The site on the TnpV protein asks a nanobody to handle two kinds of chemistry at once. One helical stretch is rich in glutamates and other polar side chains, while the surface beside it exposes phenylalanine, leucine and methionine, with an arginine among them.

Target sequence: MEGMTMNQFGADAEKHWKGIRAEEYALIEDPTRYFTELGERIAAEIERRTNEQERQQKAGQSEDFMANLAGLNNVAMTVRDDVMREMAFTEPGTTM

Starting nanobody: QVQLVETGGGLVQPGGSLRLSCTASGFNSVILRQHWVRQAPGKGLEWLSSIRLREDDESYADSVKGRFTISRDNAKNTLYLQMNSLQPDDTAVYFCARMDLSYPGKPQLYWGQGTQVTVSS

Computed backbone of the complex, before any changes:
């Protein structure tokens, strides 16, 4: 029955809403489900954008995974920050 | 407490097969990519294969293409490596690794403790 656990992105978004979007938060019938699902949507978008940027880099690329770890960290971190700003840390009235 | 545990290693004859498993527990973070890496005695780490969580996009090192297959079971939070046509050169400790993306920290590469694979007559 319980198949899904709220990920860190959902937890952070919920914390934000409790503080910044408190009136809207209070209207949510099942906050745990809402932020569990939002957290999964955020994770999926981060993966999608990261994969797209990696595909754009693959032409002509020679890979030593261990040598490229810093680049992988930078791409993932940038995408995560953008997606969290767009989907989690939203202002009151945002319908996203 | 993130934990990765590899299983399925052992002793096998040349030409044989093994299936390695890597089960994750204690995670409440986003996993971006998962990997298999090995370390032969006295050598450095060798990347073998990677797979993404939500897309079927696998990649392989030339040394294992056609013989090794990476796969995952997201419901069981488990990563697999099917190894066929094993040869003595494949003798190594095999590690799984995950790139986890937790806000607000830097993405981190977590490692298991490894499982020994020995290919010997």

Nothing here was measured; every structure and outcome is a computed prediction. Numbering is sequential along each chain, not by antibody convention, and residues are the binder's unless marked as the target's.

Trial 1 makes R52A and E55Q in CDR2, a pair predicted to enhance affinity. A52 gives up the arginine's bonds to target N51 and E54 and rests against target E47. Q55, replacing a glutamate that hardly reached the surface, meets target R48 and makes a backbone hydrogen bond to target E47. Nearby, R33 trades its salt bridge with target E54 for a hydrogen bond to target N51. Removing a negative charge beside an acidic helix plausibly helps, though neither mutation is isolated. Both enter the working design.

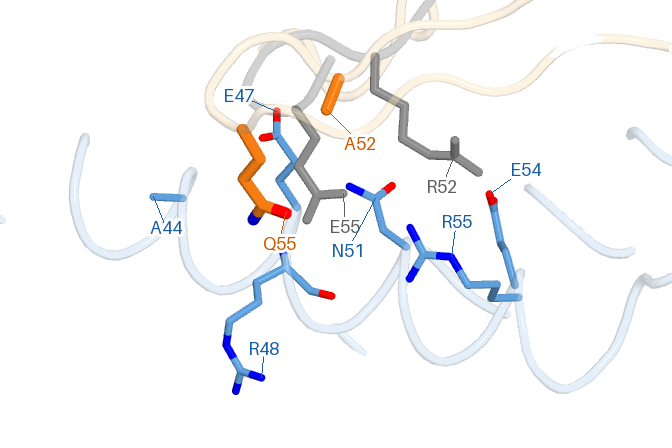
R52A and E55Q near target E47, R48, N51 and E54, with old side chains gray, new ones orange and target residues blue. These views use one predicted model apiece and draw its polar contacts as dashes; the description keeps to bonds found in a majority of the models.

Carrying R33T in CDR1 and P107Y in CDR3, the binder of trial 2 is predicted to interact far more weakly than the working design. Y107 lies against target L72, N73 and A76, but the short threonine loses the hydrogen bond to target N51, which may be the costlier change. Neither is kept.

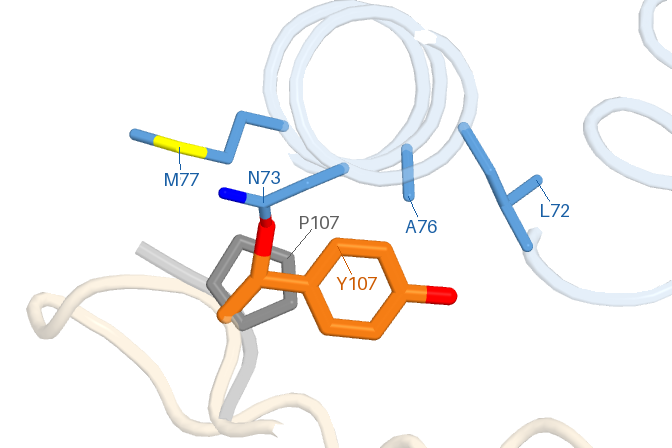
P107Y beside target L72, N73, A76 and M77.

With H35Y in CDR1 and Q55N included, trial 3 is expected to track the working design closely. Tyrosine covers target F65 as histidine did. N55 largely withdraws from the helix, perhaps offset by R33 regaining its salt bridge to target E54. The working design stays unchanged.

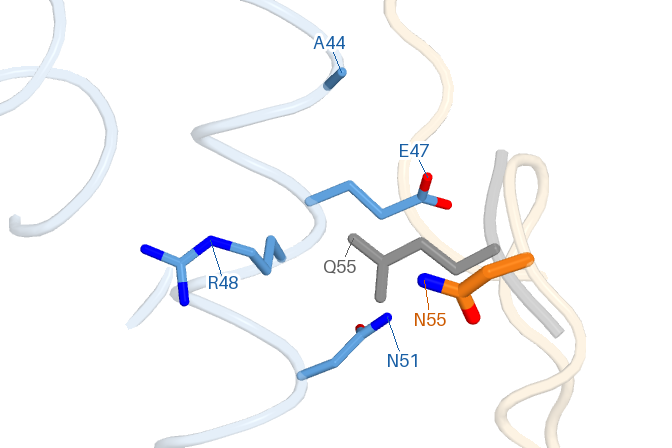
Q55N near target E47, R48 and N51.

If tested, R54Q and Q55K of trial 4 are predicted to come out far behind the working design. The variant cannot be placed reliably, so its contacts are unknown. Glutamine, however, cannot reproduce the salt bridges from R54 in CDR2 to target E40 and E47. Both are dropped.

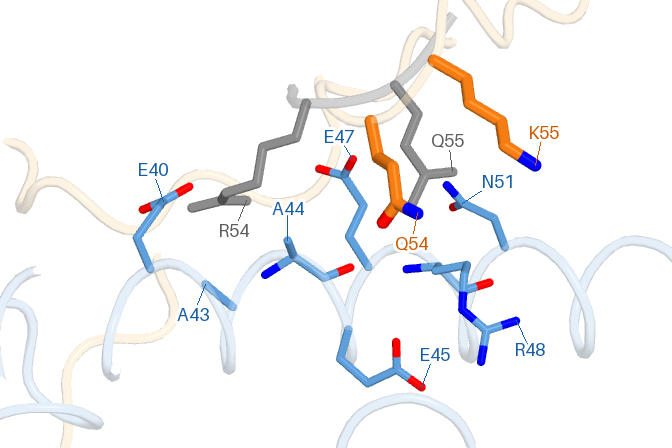
R54Q and Q55K, laid onto the earlier design's pose, near target E40, E47 and R48.

In trial 5, R54Y with P107M boosts predicted binding. Y54 preserves the packing against target A43, A44 and E47 and hydrogen-bonds to target E40, so a positive charge here appears dispensable. M107 extends the proline's footprint on target N73 and M77 to target A76 and R80, and adds a backbone hydrogen bond to that asparagine. Both are carried forward.

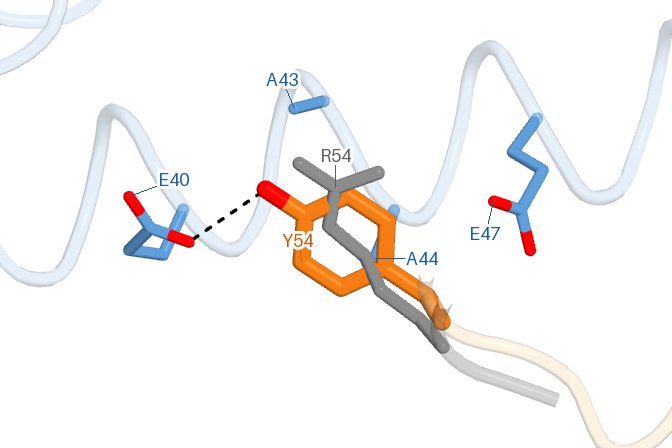
R54Y against target E40, A43, A44 and E47.

For the binder carrying Q55W and, in CDR3, G105W, trial 6 predicts an association less favorable than the working design's. W55 still lies against target R48 but lacks the hydrogen bond that Q55 now makes to target N51. W105 leans on target R80 in place of the glycine's backbone hydrogen bond. Added bulk seems not to repay these polar losses, and the pair is discarded.

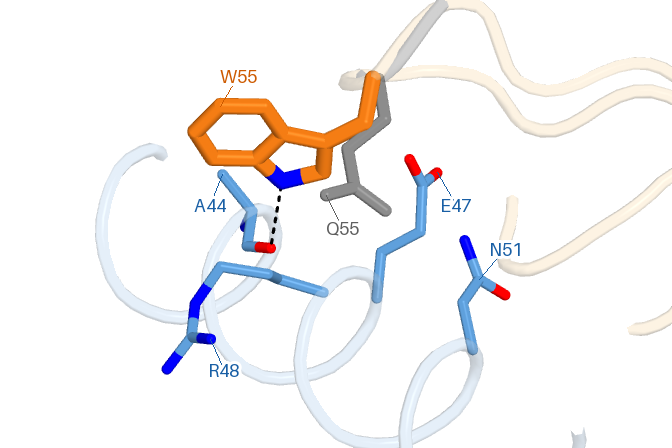
Q55W beside target A44, E47, R48 and N51.

Trial 7 pairs L53W with Q55V in CDR2, and the prediction is reduced affinity. Both positions keep their backbone bonds to target E47, but the tryptophan adds no contact and the valine loses target R48 and N51, probably for lack of reach and polarity. Neither is retained.

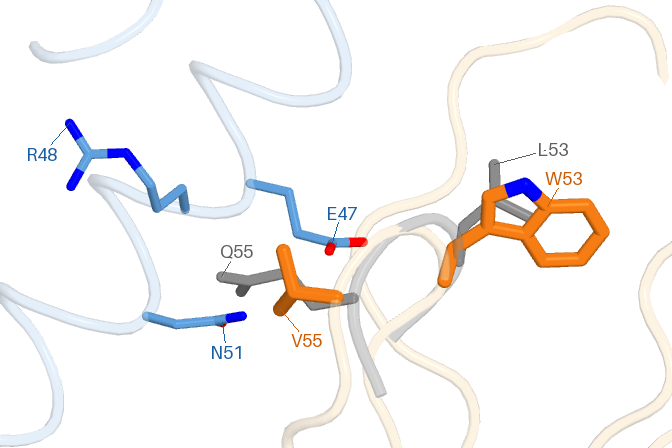
L53W and Q55V near target E47, R48 and N51.

Carrying Q55S and the CDR3 mutation S102D, trial 8 forms a weaker modelled interaction than the working design. Serine hydrogen-bonds to target E47 but lets go of target R48 and N51, and D57 also loses that asparagine. D102 keeps the backbone bond to target R80 without gaining a salt bridge. The working design stands.

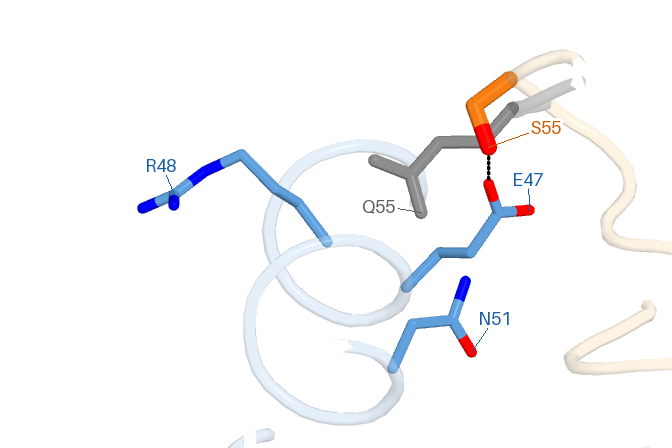
Q55S beside target E47, R48 and N51.

With M99Q and L101F in CDR3, trial 9 is expected to outbind the working design. Q99 stays against target L69, leaves target L72 and turns a packing contact with target N73 into a hydrogen bond. F101 keeps target F9 and I46 and exchanges target A43 for A76 and R80, suggesting that the ring spans this largely apolar patch better. R33 recovers target E54 and L72, although S102 and Y103 release target R80. Both mutations join the working design.

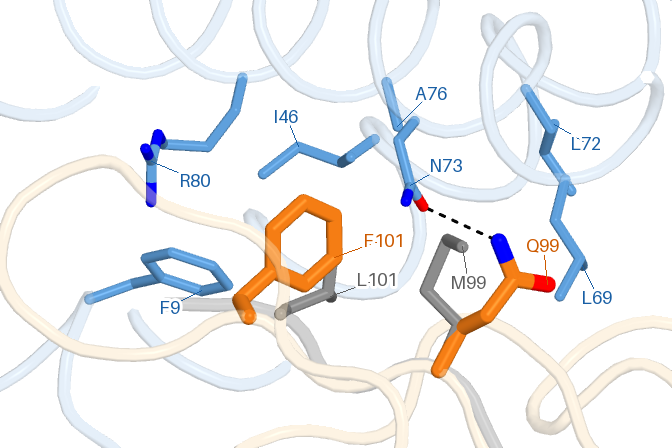
M99Q and L101F among target F9, I46, L69, N73, A76 and R80.

If tested, Y54P and F101N of trial 10 are expected to fall far behind the working design. No dependable binding mode emerges. The mutations remove the rings that cover target A43 and A44 on one side and target F9 and I46 on the other, and either loss could be responsible. They are set aside.

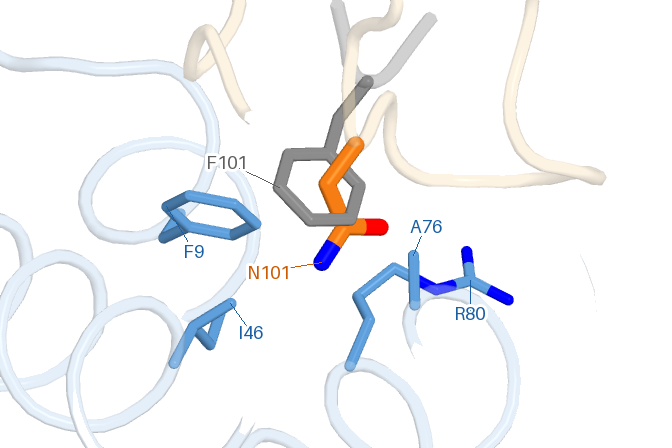
F101N with target F9, I46, A76 and R80.

In trial 11, L53N with Y103K in CDR3 sharply reduces predicted binding. N53 retains the backbone bond to target E47, and K103 gains one to target R80, where the tyrosine only grazed target Q8 and D12. The contacts do not explain the drop, and neither mutation is kept.

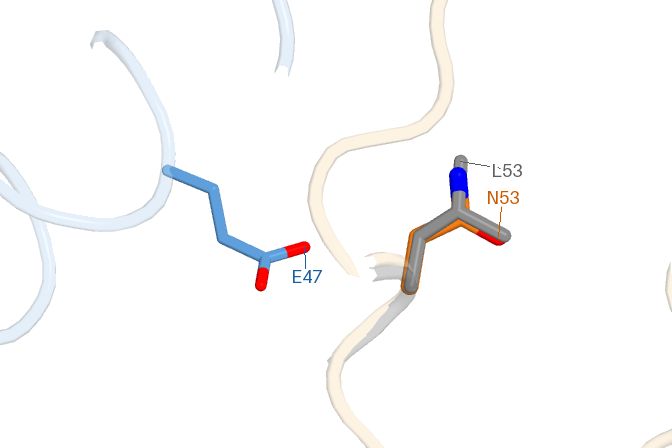
L53N next to target E47.

For the binder carrying R33S and A52Y in trial 12, the computed association is strongly disfavored relative to the working design. Serine forfeits the arginine's hydrogen bond to target N51 and salt bridge to target E54, and scarcely reaches target L72. Y52 adds packing against target N51, apparently a poor substitute. Both are rejected.

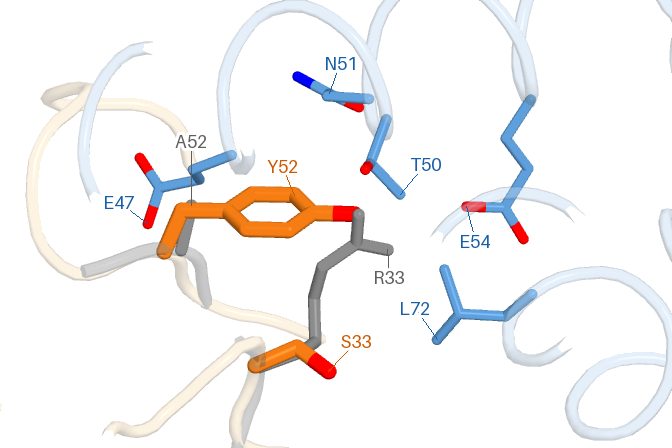
R33S and A52Y near target E47, N51, E54 and L72.

Trial 13 combines L32R in CDR1 with Y103F and is predicted to lower affinity. R32 leaves the leucine's apolar partners, target L72 and A76, for target T50, N51 and E54, while R33 loses target E54 and L72. The neighboring arginines seem to compete for the same glutamate. F103 settles against target Q8 and D12, but the pair is not adopted.

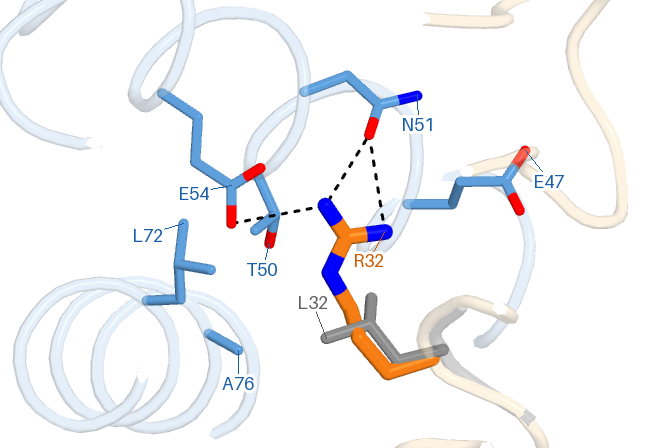
L32R among target T50, N51, E54, L72 and A76.

Carrying Y54V and Y103F, trial 14 is modelled as binding much more weakly than the working design. Valine loses target E40 and A43, and nearby Q55 and D57 slip from target R48 and N51, respectively. F103 gains contacts with target Q8, F9 and R80, so the shortened side chain at 54 is the likelier cause. Neither goes forward.

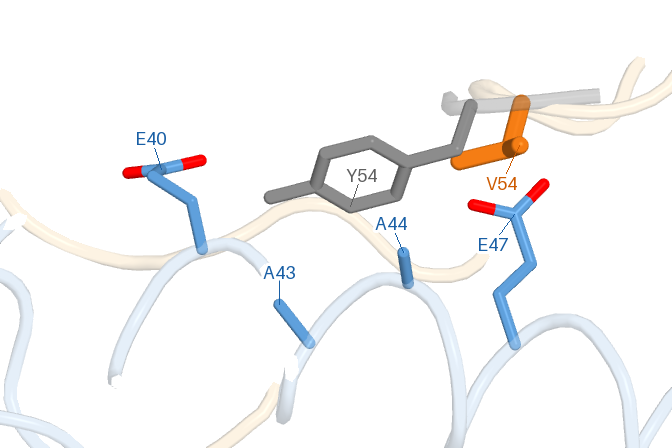
Y54V beside target E40, A43, A44 and E47.

With R33S and A52G included, trial 15 is expected to underperform the working design by a wide margin. Its placement is uncertain, but serine cannot form the salt bridge to target E54, and glycine lacks the methyl that touched target E47. Both are dropped.

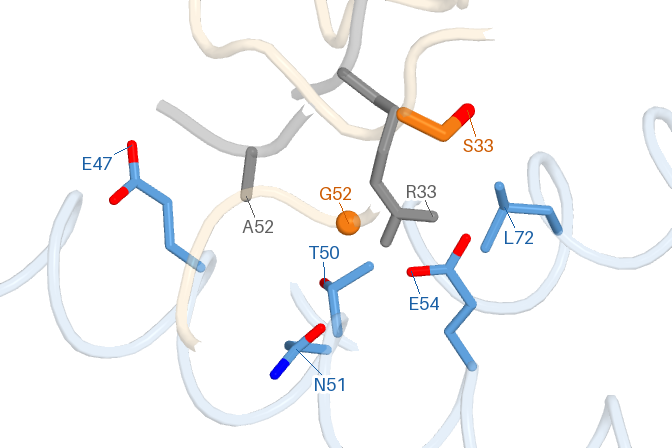
R33S and A52G with target E47, N51, E54 and L72.

If tested, the CDR1 pair V30Y and R33T of trial 16 is predicted to finish far behind the working design. There is no trustworthy geometry to read. Tyrosine might crowd the valine's place against target N7 and F9, but losing R33 is the common thread with other large setbacks. The working design is retained.

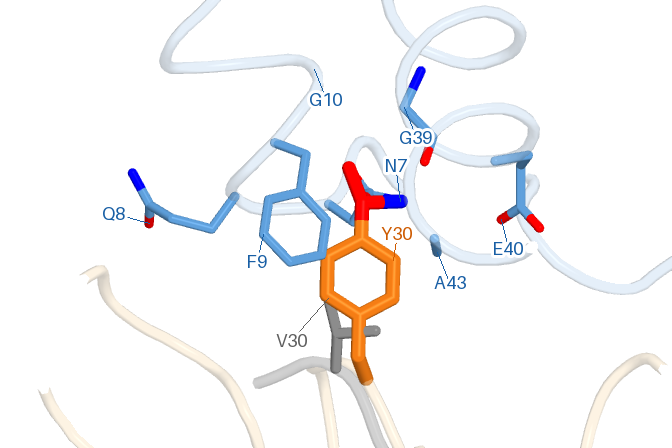
V30Y near target N7, F9, E40 and A43.

In trial 17, L32H with L109K in CDR3 greatly reduces predicted binding, and the complex cannot be modelled with confidence. L32 lay against target L72 and A76, and L109 against target M66 and L69; polar replacements presumably suit these greasy surfaces poorly. Neither is kept.

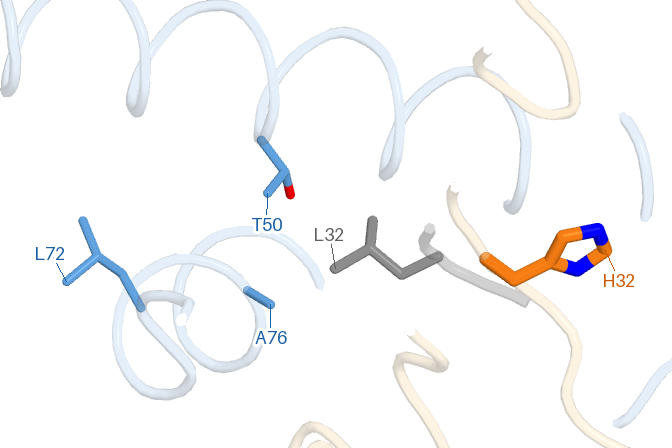
L32H near target T50, L72 and A76.

The best design overall is that of trial 9, carrying R52A, R54Y, E55Q, M99Q, L101F and P107M. It is predicted to bind far better than the start, with a confidently modelled interface.

Final sequence: QVQLVETGGGLVQPGGSLRLSCTASGFNSVILRQHWVRQAPGKGLEWLSSIALYQDDESYADSVKGRFTISRDNAKNTLYLQMNSLQPDDTAVYFCARQDFSYPGKMQLYWGQGTQVTVSS

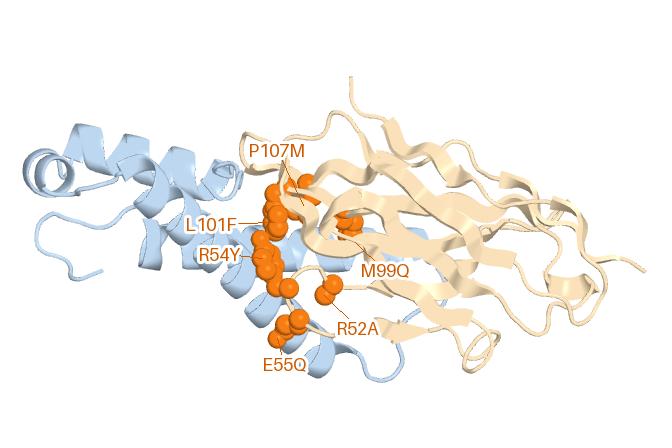
The whole final complex, with the target pale blue, the binder pale orange and side chains that differ from the start as orange spheres.

Because the mutations came in pairs, preferences at single positions remain inferences. Along the polar helix, the predictions favor arginine at 33 to reach target N51 and E54, alanine at 52, and a long side chain at 54, tyrosine in the best design, that covers target A43 and A44 while bonding to target E40. Backbone bonds tie CDR2 to target E47, and a neutral amide suits 55. On the apolar side, they favor leucines at 32 and 109, phenylalanine at 101, methionine at 107 and a glutamine at 99 to pair with target N73, while H35, V37, W47 and W111 surround target F65. They argue against shortening 33 or 54, adding a competing arginine at 32, replacing L53 or Y103 merely because their side chains look idle, and putting polar groups where leucine or phenylalanine covers hydrophobic surface.